Reshaping a minibinder against a DUF4911 protein

The starting design is a 66-residue minibinder that lays a strand and a helix against the beta sheet of its target, a DUF4911 domain-containing protein from the Bacteroidota/Chlorobiota group. All structures and binding effects here are computed, and only experiments could confirm them.

Target sequence: MTDQPEYEYSPLTRTLTEGGRSIEVYIFREKGAKTWFLEVVDDHDHSSVWEESFTSDAQALGMVQRIIREEGFVAFLGPGPDDEEEVTK

Starting design: PPFSPRSYRMSVRYSPDMSVEEIRAAGRRQLEELQRELAEELSPEEAREIAERFRILVDHIIQRRQ

Computed backbone of the complex, before any changes:
Amino acid sequence: MTDQPEYEYSPLTRTLTEGGRSIEVYIFREKGAKTWFLEVVDDHDHSSVWEESFTSDAQALGMVQRIIREEGFVAFLGPGPDDEEEVTK
Amino acid sequence: PPFSPRSYRMSVRYSPDMSVEEIRAAGRRQLEELQRELAEELSPEEAREIAERFRILVDHIIQRRQ
């Protein structure tokens, strides 16, 4: 009797590429939900997640675009040299 | 409130050879660290809401790898 939640992706879900690196921007929600979750995954499987949900999928994408503009594409490419050792393995 | 859990971003790093259980464990560690950092600011209800949202996010990570 256990059900898995059904998820749906926003049509704004996409891959962004810069300087030979890429990130995948996942904007998704449980089916029937009113708000969207955001996960960004770089090309080395580093995942950035926001614990908040967004009122609209456009706001979620806008957050990613703003971070790229203000901090650079590198903002999604890892937590930093010290954090890589801590998470893997 | 001086801090809103809704605006907090967390980073989870995992490698392609991590199992589902290893991914869930990494997500639990990140959640526990966030809750510890915010312990004086979170009500029990807020802590449960953050935990539920992290569960959804970790489930999505696992599902998208399939």

The binder's strand and the loop before it form backbone hydrogen bonds with target Ser47, Val49 and Glu51. Its second helix covers an aromatic patch, including target Tyr26, Phe28 and Phe37, and forms salt bridges with nearby acidic residues. Every replacement is in the binder, and each mutant is compared with its parent, the best design up to that point.

Q: What does Y8M/R53K do?

A: Binder Tyr8 and Arg53 both hydrogen-bond to the backbone of target Glu51, and Arg53 also pairs with its charge and touches target Phe37. Computed binding is about unchanged, so the parent stays. Met8 only grazes target Trp50, and Lys53 keeps just the Phe37 contact, suggesting that these links to Glu51 are dispensable.

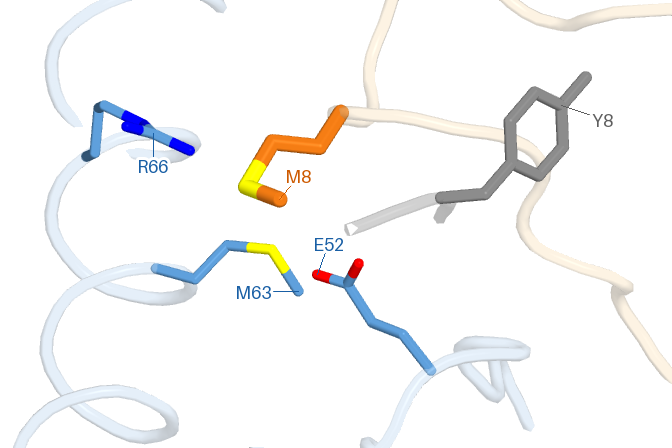
Y8M with the old binder overlaid on the new pose, showing the old side chain in gray, the new in orange, and target Glu52, Met63 and Arg66 in blue. Only one of the repeated predictions is pictured each time, with dashes for its possible hydrogen bonds; the text counts only contacts that most of the models share.

Q: How does P5Y fare?

A: Binder Pro5 lies in the opening loop, with no lasting target contact. The mutant outperforms in silico and becomes the parent. Tyr5 has no steady partner either, although binder His60 gains a backbone hydrogen bond to target Tyr7 and several other contacts disappear. The effect may be indirect.

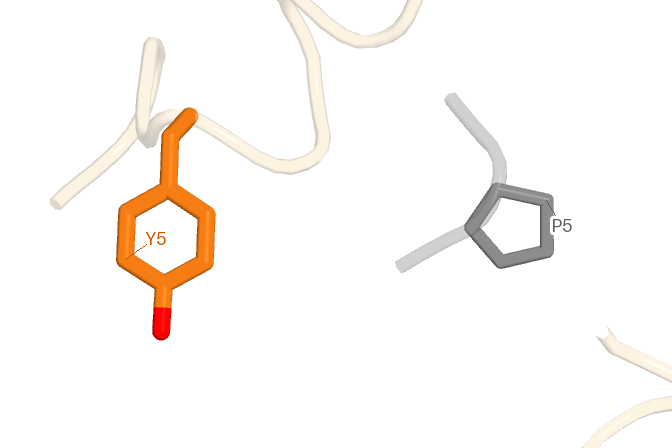
P5Y with the old binder overlaid on the new pose and no target residue close enough to draw.

Q: What happens with S11V?

A: Ser11, in the binder's strand, only brushes target Val49 and Trp50. Computed binding holds level, and the parent is kept. Valine suits strands, and here it bonds to the Val49 backbone and rests against target Val49, Trp50 and Glu51, yet these contacts bring no evident gain.

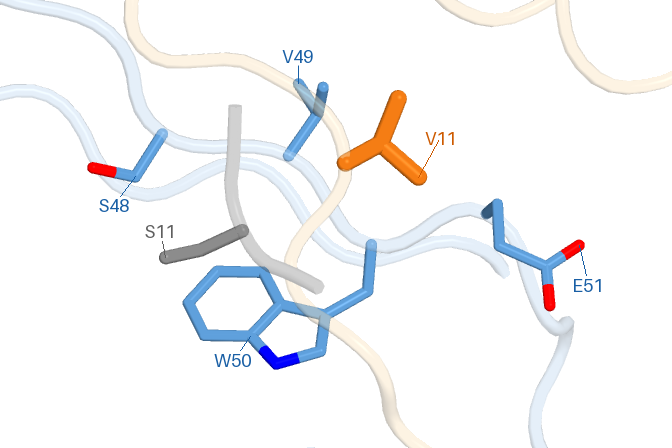
S11V beside target Ser48, Val49, Trp50 and Glu51.

Q: And F3W?

A: Phe3, in the binder's opening loop, makes glancing contact with target Arg66. The mutant ties with the parent in silico and is set aside. The larger ring finds no stable place on the target.

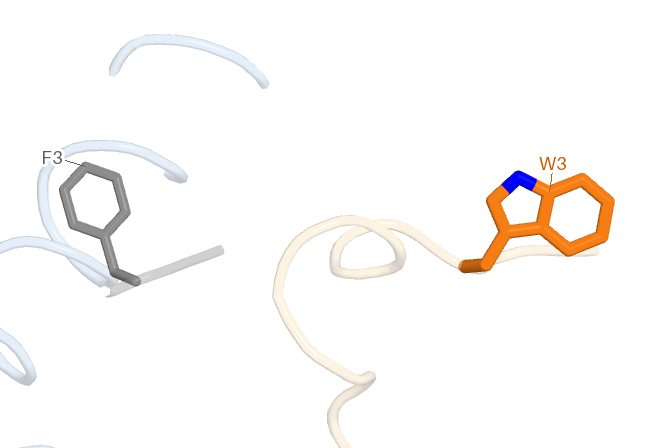
F3W with the old binder overlaid on the new pose and no target residue within drawing range.

Q: What comes of S11V/V12A/I23L/R53N?

A: Binder Ser11 skims the target's strand, Val12 bonds to the backbone of target Val49, and Ile23 sits in the first helix without a target partner. Binder Arg53 meets target Phe37 and the Glu51 backbone. Computed binding goes up, and all four replacements carry forward. Val11 makes the contacts seen earlier, Ala12 and Asn53 preserve those of their predecessors, and Leu23 stays off the interface. Binder Arg13 and Arg65 gain hydrogen bonds to target Ser48 and Ser47, respectively. No single replacement can take the credit.

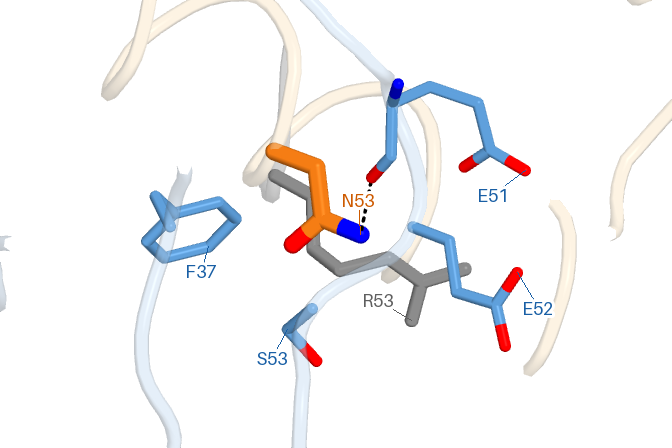
R53N beside target Phe37, Glu51, Glu52 and Ser53.

Q: What is the effect of I61E?

A: Ile61, on the binder's second helix, rests against target Ser47. The mutant underperforms in silico and is dropped. Glu61 hydrogen-bonds to Ser47 but lies close to target Glu39, where repulsion between the negative charges probably outweighs the new bond.

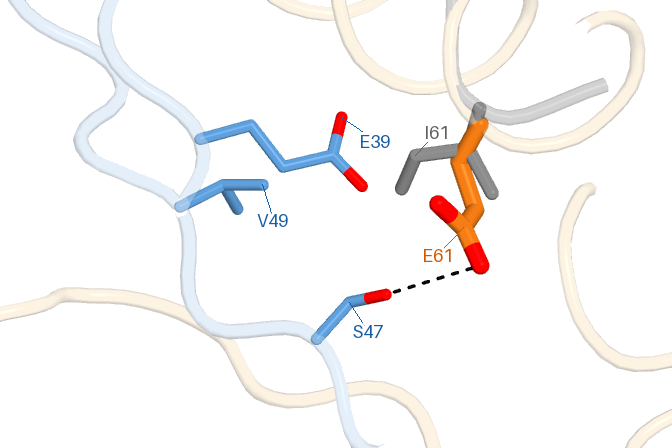
I61E near target Glu39, Ser47 and Val49.

Q: How does Y8L compare?

A: In this parent, binder Tyr8 leans on Met63 in the target's helix. Computed binding stays about the same, and the parent stands. Leu8 touches Met63 too, so that contact seems not to require a ring.

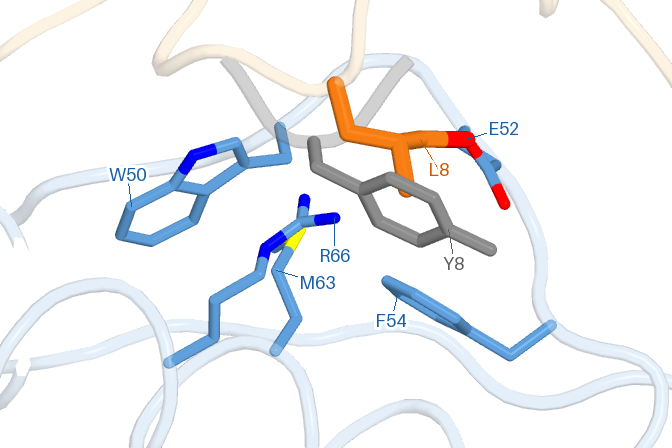
Y8L among target Trp50, Glu52, Phe54, Met63 and Arg66.

Q: What follows from Y8H/R9K/L57A/R64K?

A: In the binder's loop, Tyr8 touches target Met63 and Arg9 makes a backbone hydrogen bond with target Trp50. On its helix, Leu57 covers target Phe37 and Val49, while Arg64 engages target Tyr26, Glu39, Val41 and Ser47. Computed binding goes down sharply, and the parent is retained. The mutant cannot be placed reliably on the target. Losing leucine's hydrophobic bulk or arginine's hydrogen-bonding reach could be responsible, but the four effects cannot be separated.

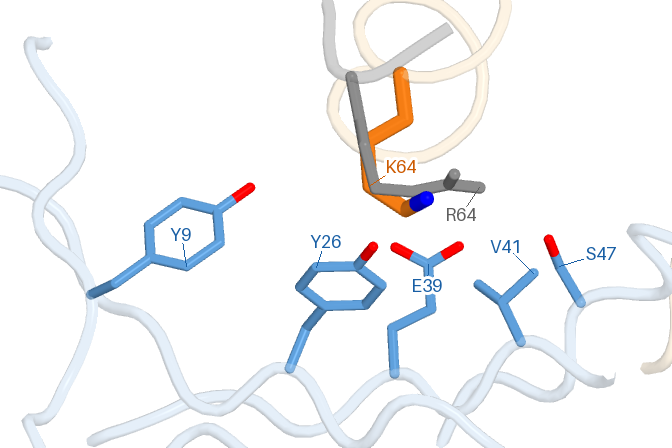
R64K with target Tyr9, Tyr26, Glu39, Val41 and Ser47.

Q: What does R13V change?

A: Arg13, on the binder's strand, touches target His46 and Gly78 and hydrogen-bonds to target Ser48 and the backbones of Ala75 and Leu77. This mutant underperforms in silico, so arginine stays. Val13 only skims the target's strand, while binder Arg9 and Arg65 lose hydrogen bonds to target Trp50 and Ser47. The cost may reflect these combined losses in this particular parent.

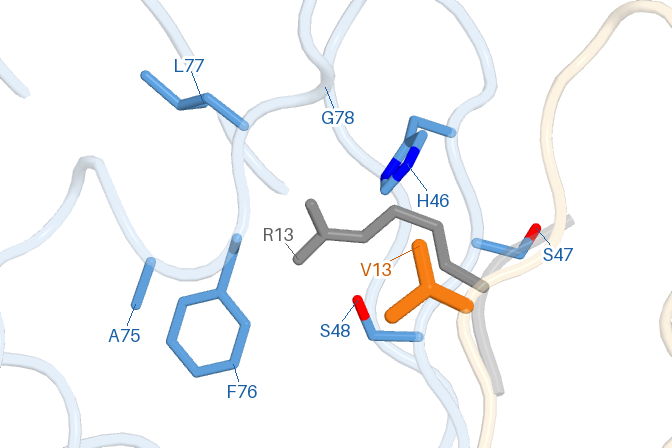
R13V near target His46, Ser48, Ala75, Leu77 and Gly78.

Q: How about I56L?

A: Ile56, on the binder's second helix, sits against target Glu30 and Phe37. Computed binding goes down, and the replacement is discarded. Leu56 keeps both partners and adds target Tyr7 and Phe28, though binder Arg9 loses its bond to target Trp50. The contacts do not readily explain the decline.

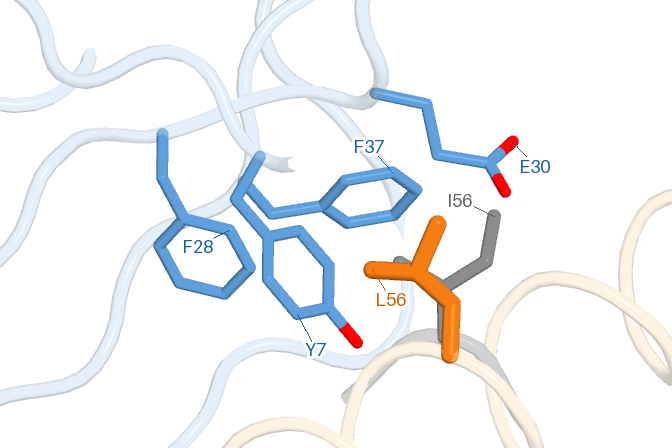
I56L among target Tyr7, Phe28, Glu30 and Phe37.

Q: Where does R64E lead?

A: Binder Arg64 lies across target Tyr26 and Val41, forms a salt bridge with Glu39 and hydrogen-bonds to Ser47. The mutant underperforms by a wide margin in silico and is not kept. No dependable bound arrangement emerges. Reversing the charge likely turns attraction to Glu39 into repulsion.

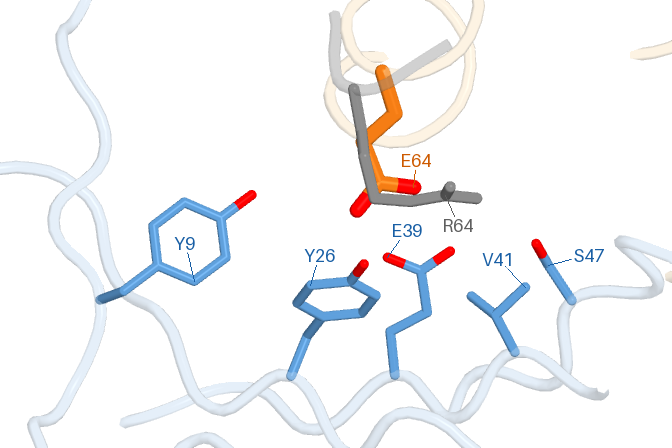
R64E with target Tyr9, Tyr26, Glu39, Val41 and Ser47.

Q: And R64H, at the same position?

A: The parent's Arg64 has those same contacts, including the salt bridge to target Glu39. Computed binding goes down, leaving the parent in place. His64 hydrogen-bonds to Glu39 but gives up target Tyr26, Val41 and Ser47. Shorter and mostly uncharged, histidine seems to do only part of arginine's job.

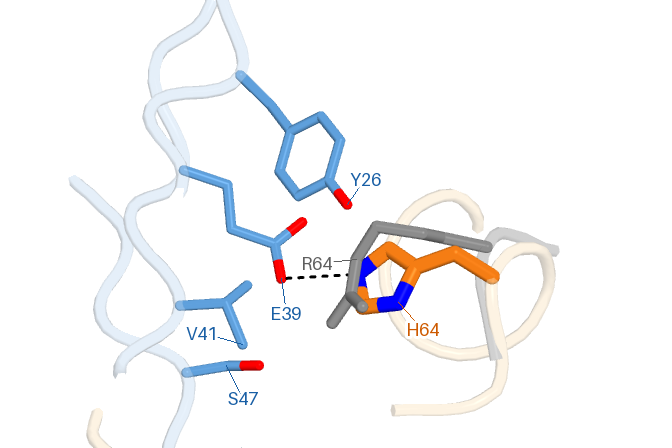
R64H beside target Tyr26, Glu39, Val41 and Ser47.

Q: What happens with Y8L/M10P?

A: In the binder's loop, Tyr8 touches target Met63, and Met10 lies against target Ser48 and Trp50. The pair outperforms in silico and gives the new parent. Leu8 now makes a backbone hydrogen bond with Trp50, as binder Arg9 loses its own, and nestles against target Arg66 and Ile67. Pro10 keeps methionine's partners. Because Y8L alone was neutral, proline appears to matter, perhaps by stiffening the loop in a shape that suits leucine.

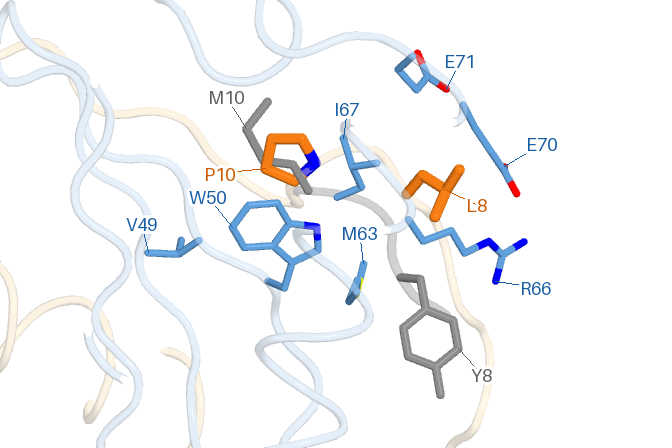
Y8L/M10P near target Val49, Trp50, Met63, Arg66 and Ile67.

Q: How does F54W fare?

A: Phe54, on the binder's second helix, contacts target Glu51. Computed binding goes down, so phenylalanine remains. Trp54 still touches Glu51, and binder Ile50 joins it. These contacts offer no clear cause, though the larger ring may fit less comfortably.

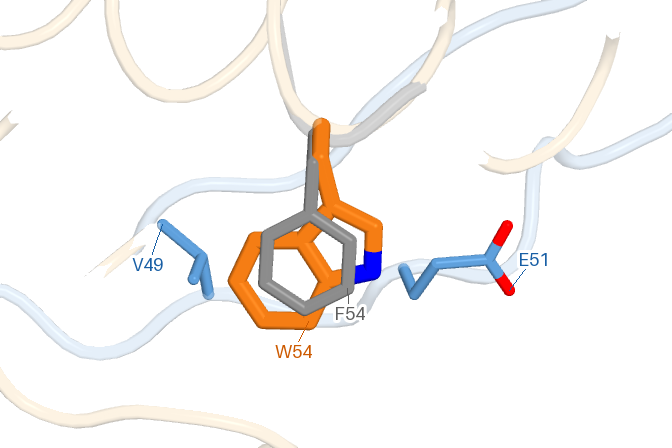
F54W beside target Val49 and Glu51.

Q: What does S4A/E33A do?

A: Neither Ser4 in the binder's loop nor Glu33 in its first helix has a steady target partner. The mutant matches the parent in silico and is not carried forward. Both alanines also stay off the interface, which fits the lack of change.

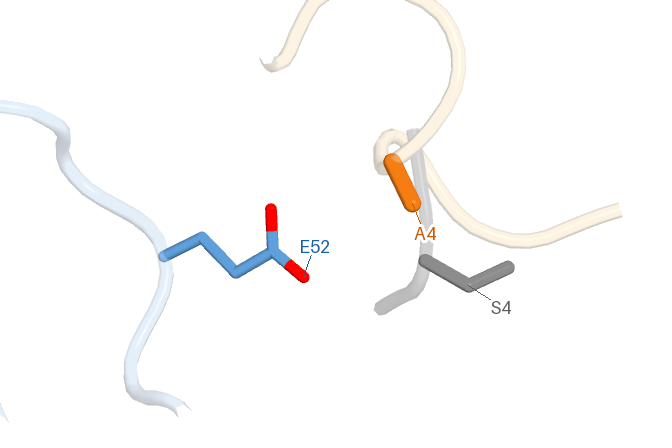
S4A near target Glu52.

Q: What is the effect of P1S?

A: Pro1, at the binder's tip, makes no persistent target contact. Computed binding goes up, and this mutant becomes the parent. Ser1 makes none either, and binder Phe54 loses touch with target Glu51. The contacts leave the gain unexplained.

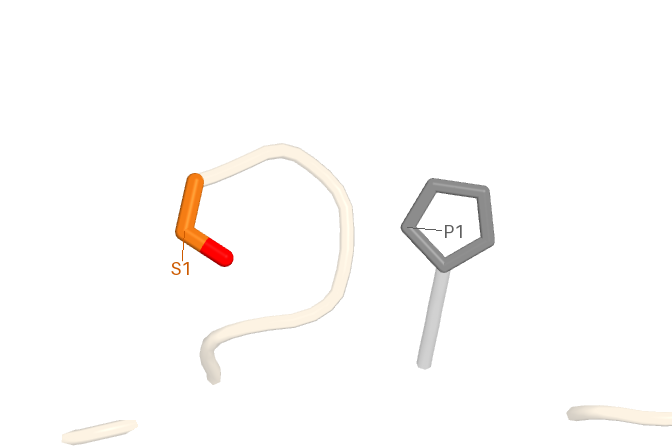
P1S with the old binder overlaid on the new pose and no target residue near enough to show.

Q: What does R13V do in this parent?

A: Here binder Arg13 touches target Ser48 and hydrogen-bonds to it and to the backbones of target Ala75 and Leu77. Computed binding is essentially unchanged, and the parent keeps arginine. Val13 retains only contact with Ser48, but this time nothing is lost elsewhere. The value of arginine apparently depends on the rest of the design.

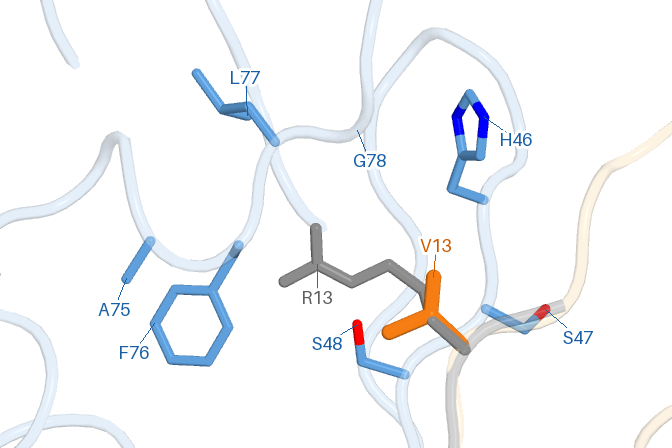
R13V with target His46, Ser48, Ala75 and Leu77.

Q: What comes of P16E/D17V?

A: In the loop after the binder's strand, Pro16 rests on target Asp45 and His46, while Asp17 has no regular target partner. The mutant underperforms heavily in silico and is dropped. Glu16 gains a backbone hydrogen bond with Asp45 but brings their negative charges together, and Val17 stays out of contact. Binder Arg55 also loses a salt bridge to target Glu30. Repulsion and a loosened loop are plausible causes, though neither replacement is tested alone.

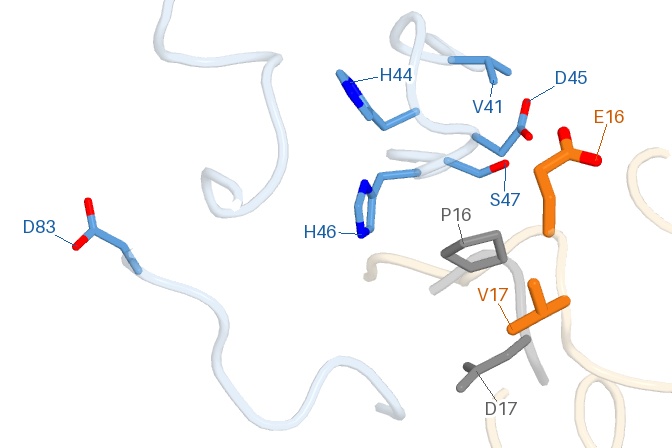
P16E/D17V near target His44, Asp45, His46 and Ser47.

Q: How does P10W/R13L/P16G/E33S compare?

A: Binder Pro10 touches target Ser48 and Trp50, binder Arg13 bonds to target Ser48, Ala75 and Leu77, and binder Pro16 meets target Asp45 and His46. Binder Glu33 is off the interface. Computed binding goes down steeply, and the parent stays. The binder shifts on the target: Trp10 reaches target Phe76, Leu13 and Gly16 bond to the backbones of target Ser47 and Asp45, and Ser33 remains out of contact. Binder Leu8 loses target Trp50 and Ile67. Removing two prolines while adding a bulky ring may disturb the strand's alignment, but no one replacement can be blamed.

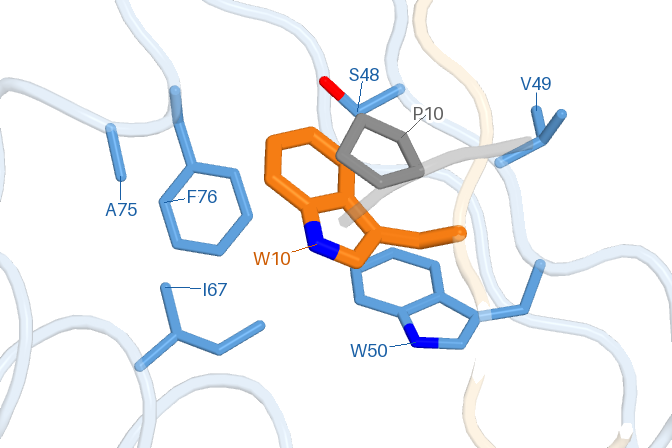
P10W among target Ser48, Trp50, Ile67 and Phe76.

The best design overall carries P1S/P5Y/Y8L/M10P/S11V/V12A/I23L/R53N, and it far outperforms the starting design in silico.

Final design: SPFSYRSLRPVARYSPDMSVEELRAAGRRQLEELQRELAEELSPEEAREIAENFRILVDHIIQRRQ

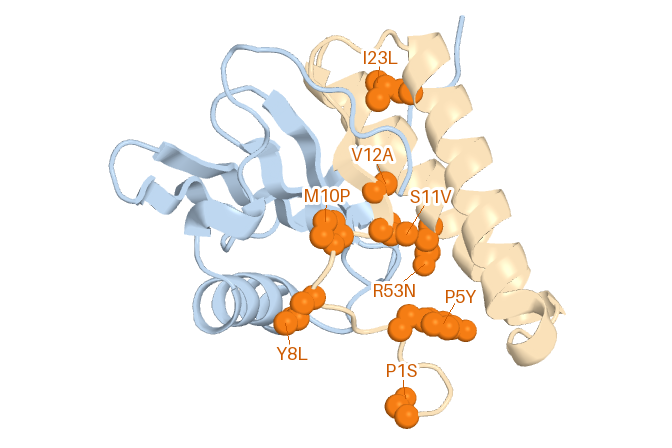
The whole final complex, with the target in pale blue, the binder in pale orange and side chains that differ from the start as orange spheres.

For this target, the predictions favor a binder that pairs a strand with the edge of the sheet and lays a helix across its face. Binder Val11, Ala12 and Tyr14 supply backbone bonds to target Val49 and Ser47. Just before them, the favored combination is leucine at 8, against the target's helix, and proline at 10, beside target Trp50. Arginine at binder position 13 helps in one parent and is replaceable in another. Ser1 and Tyr5 are also favored in the binder, without steady contacts to explain why.

On the binder's helix, the clearest predicted preference is for a long, positive arginine at 64, facing target Glu39. Isoleucine is preferred to leucine at 56 and to glutamate at 61, and phenylalanine to tryptophan at 54. The modelled interface also includes hydrophobic binder Leu57 over target Phe37 and Val49, and binder His60 bonded to target Tyr9 and Glu39, although neither is varied alone. Binder position 53 needs no positive charge.

The predictions argue against acidic side chains near target Glu39 and probably near target Asp45. More tentatively, since the evidence comes from combined replacements, they favor keeping the bulk of binder Leu57 and the prolines at 10 and 16 that flank the strand.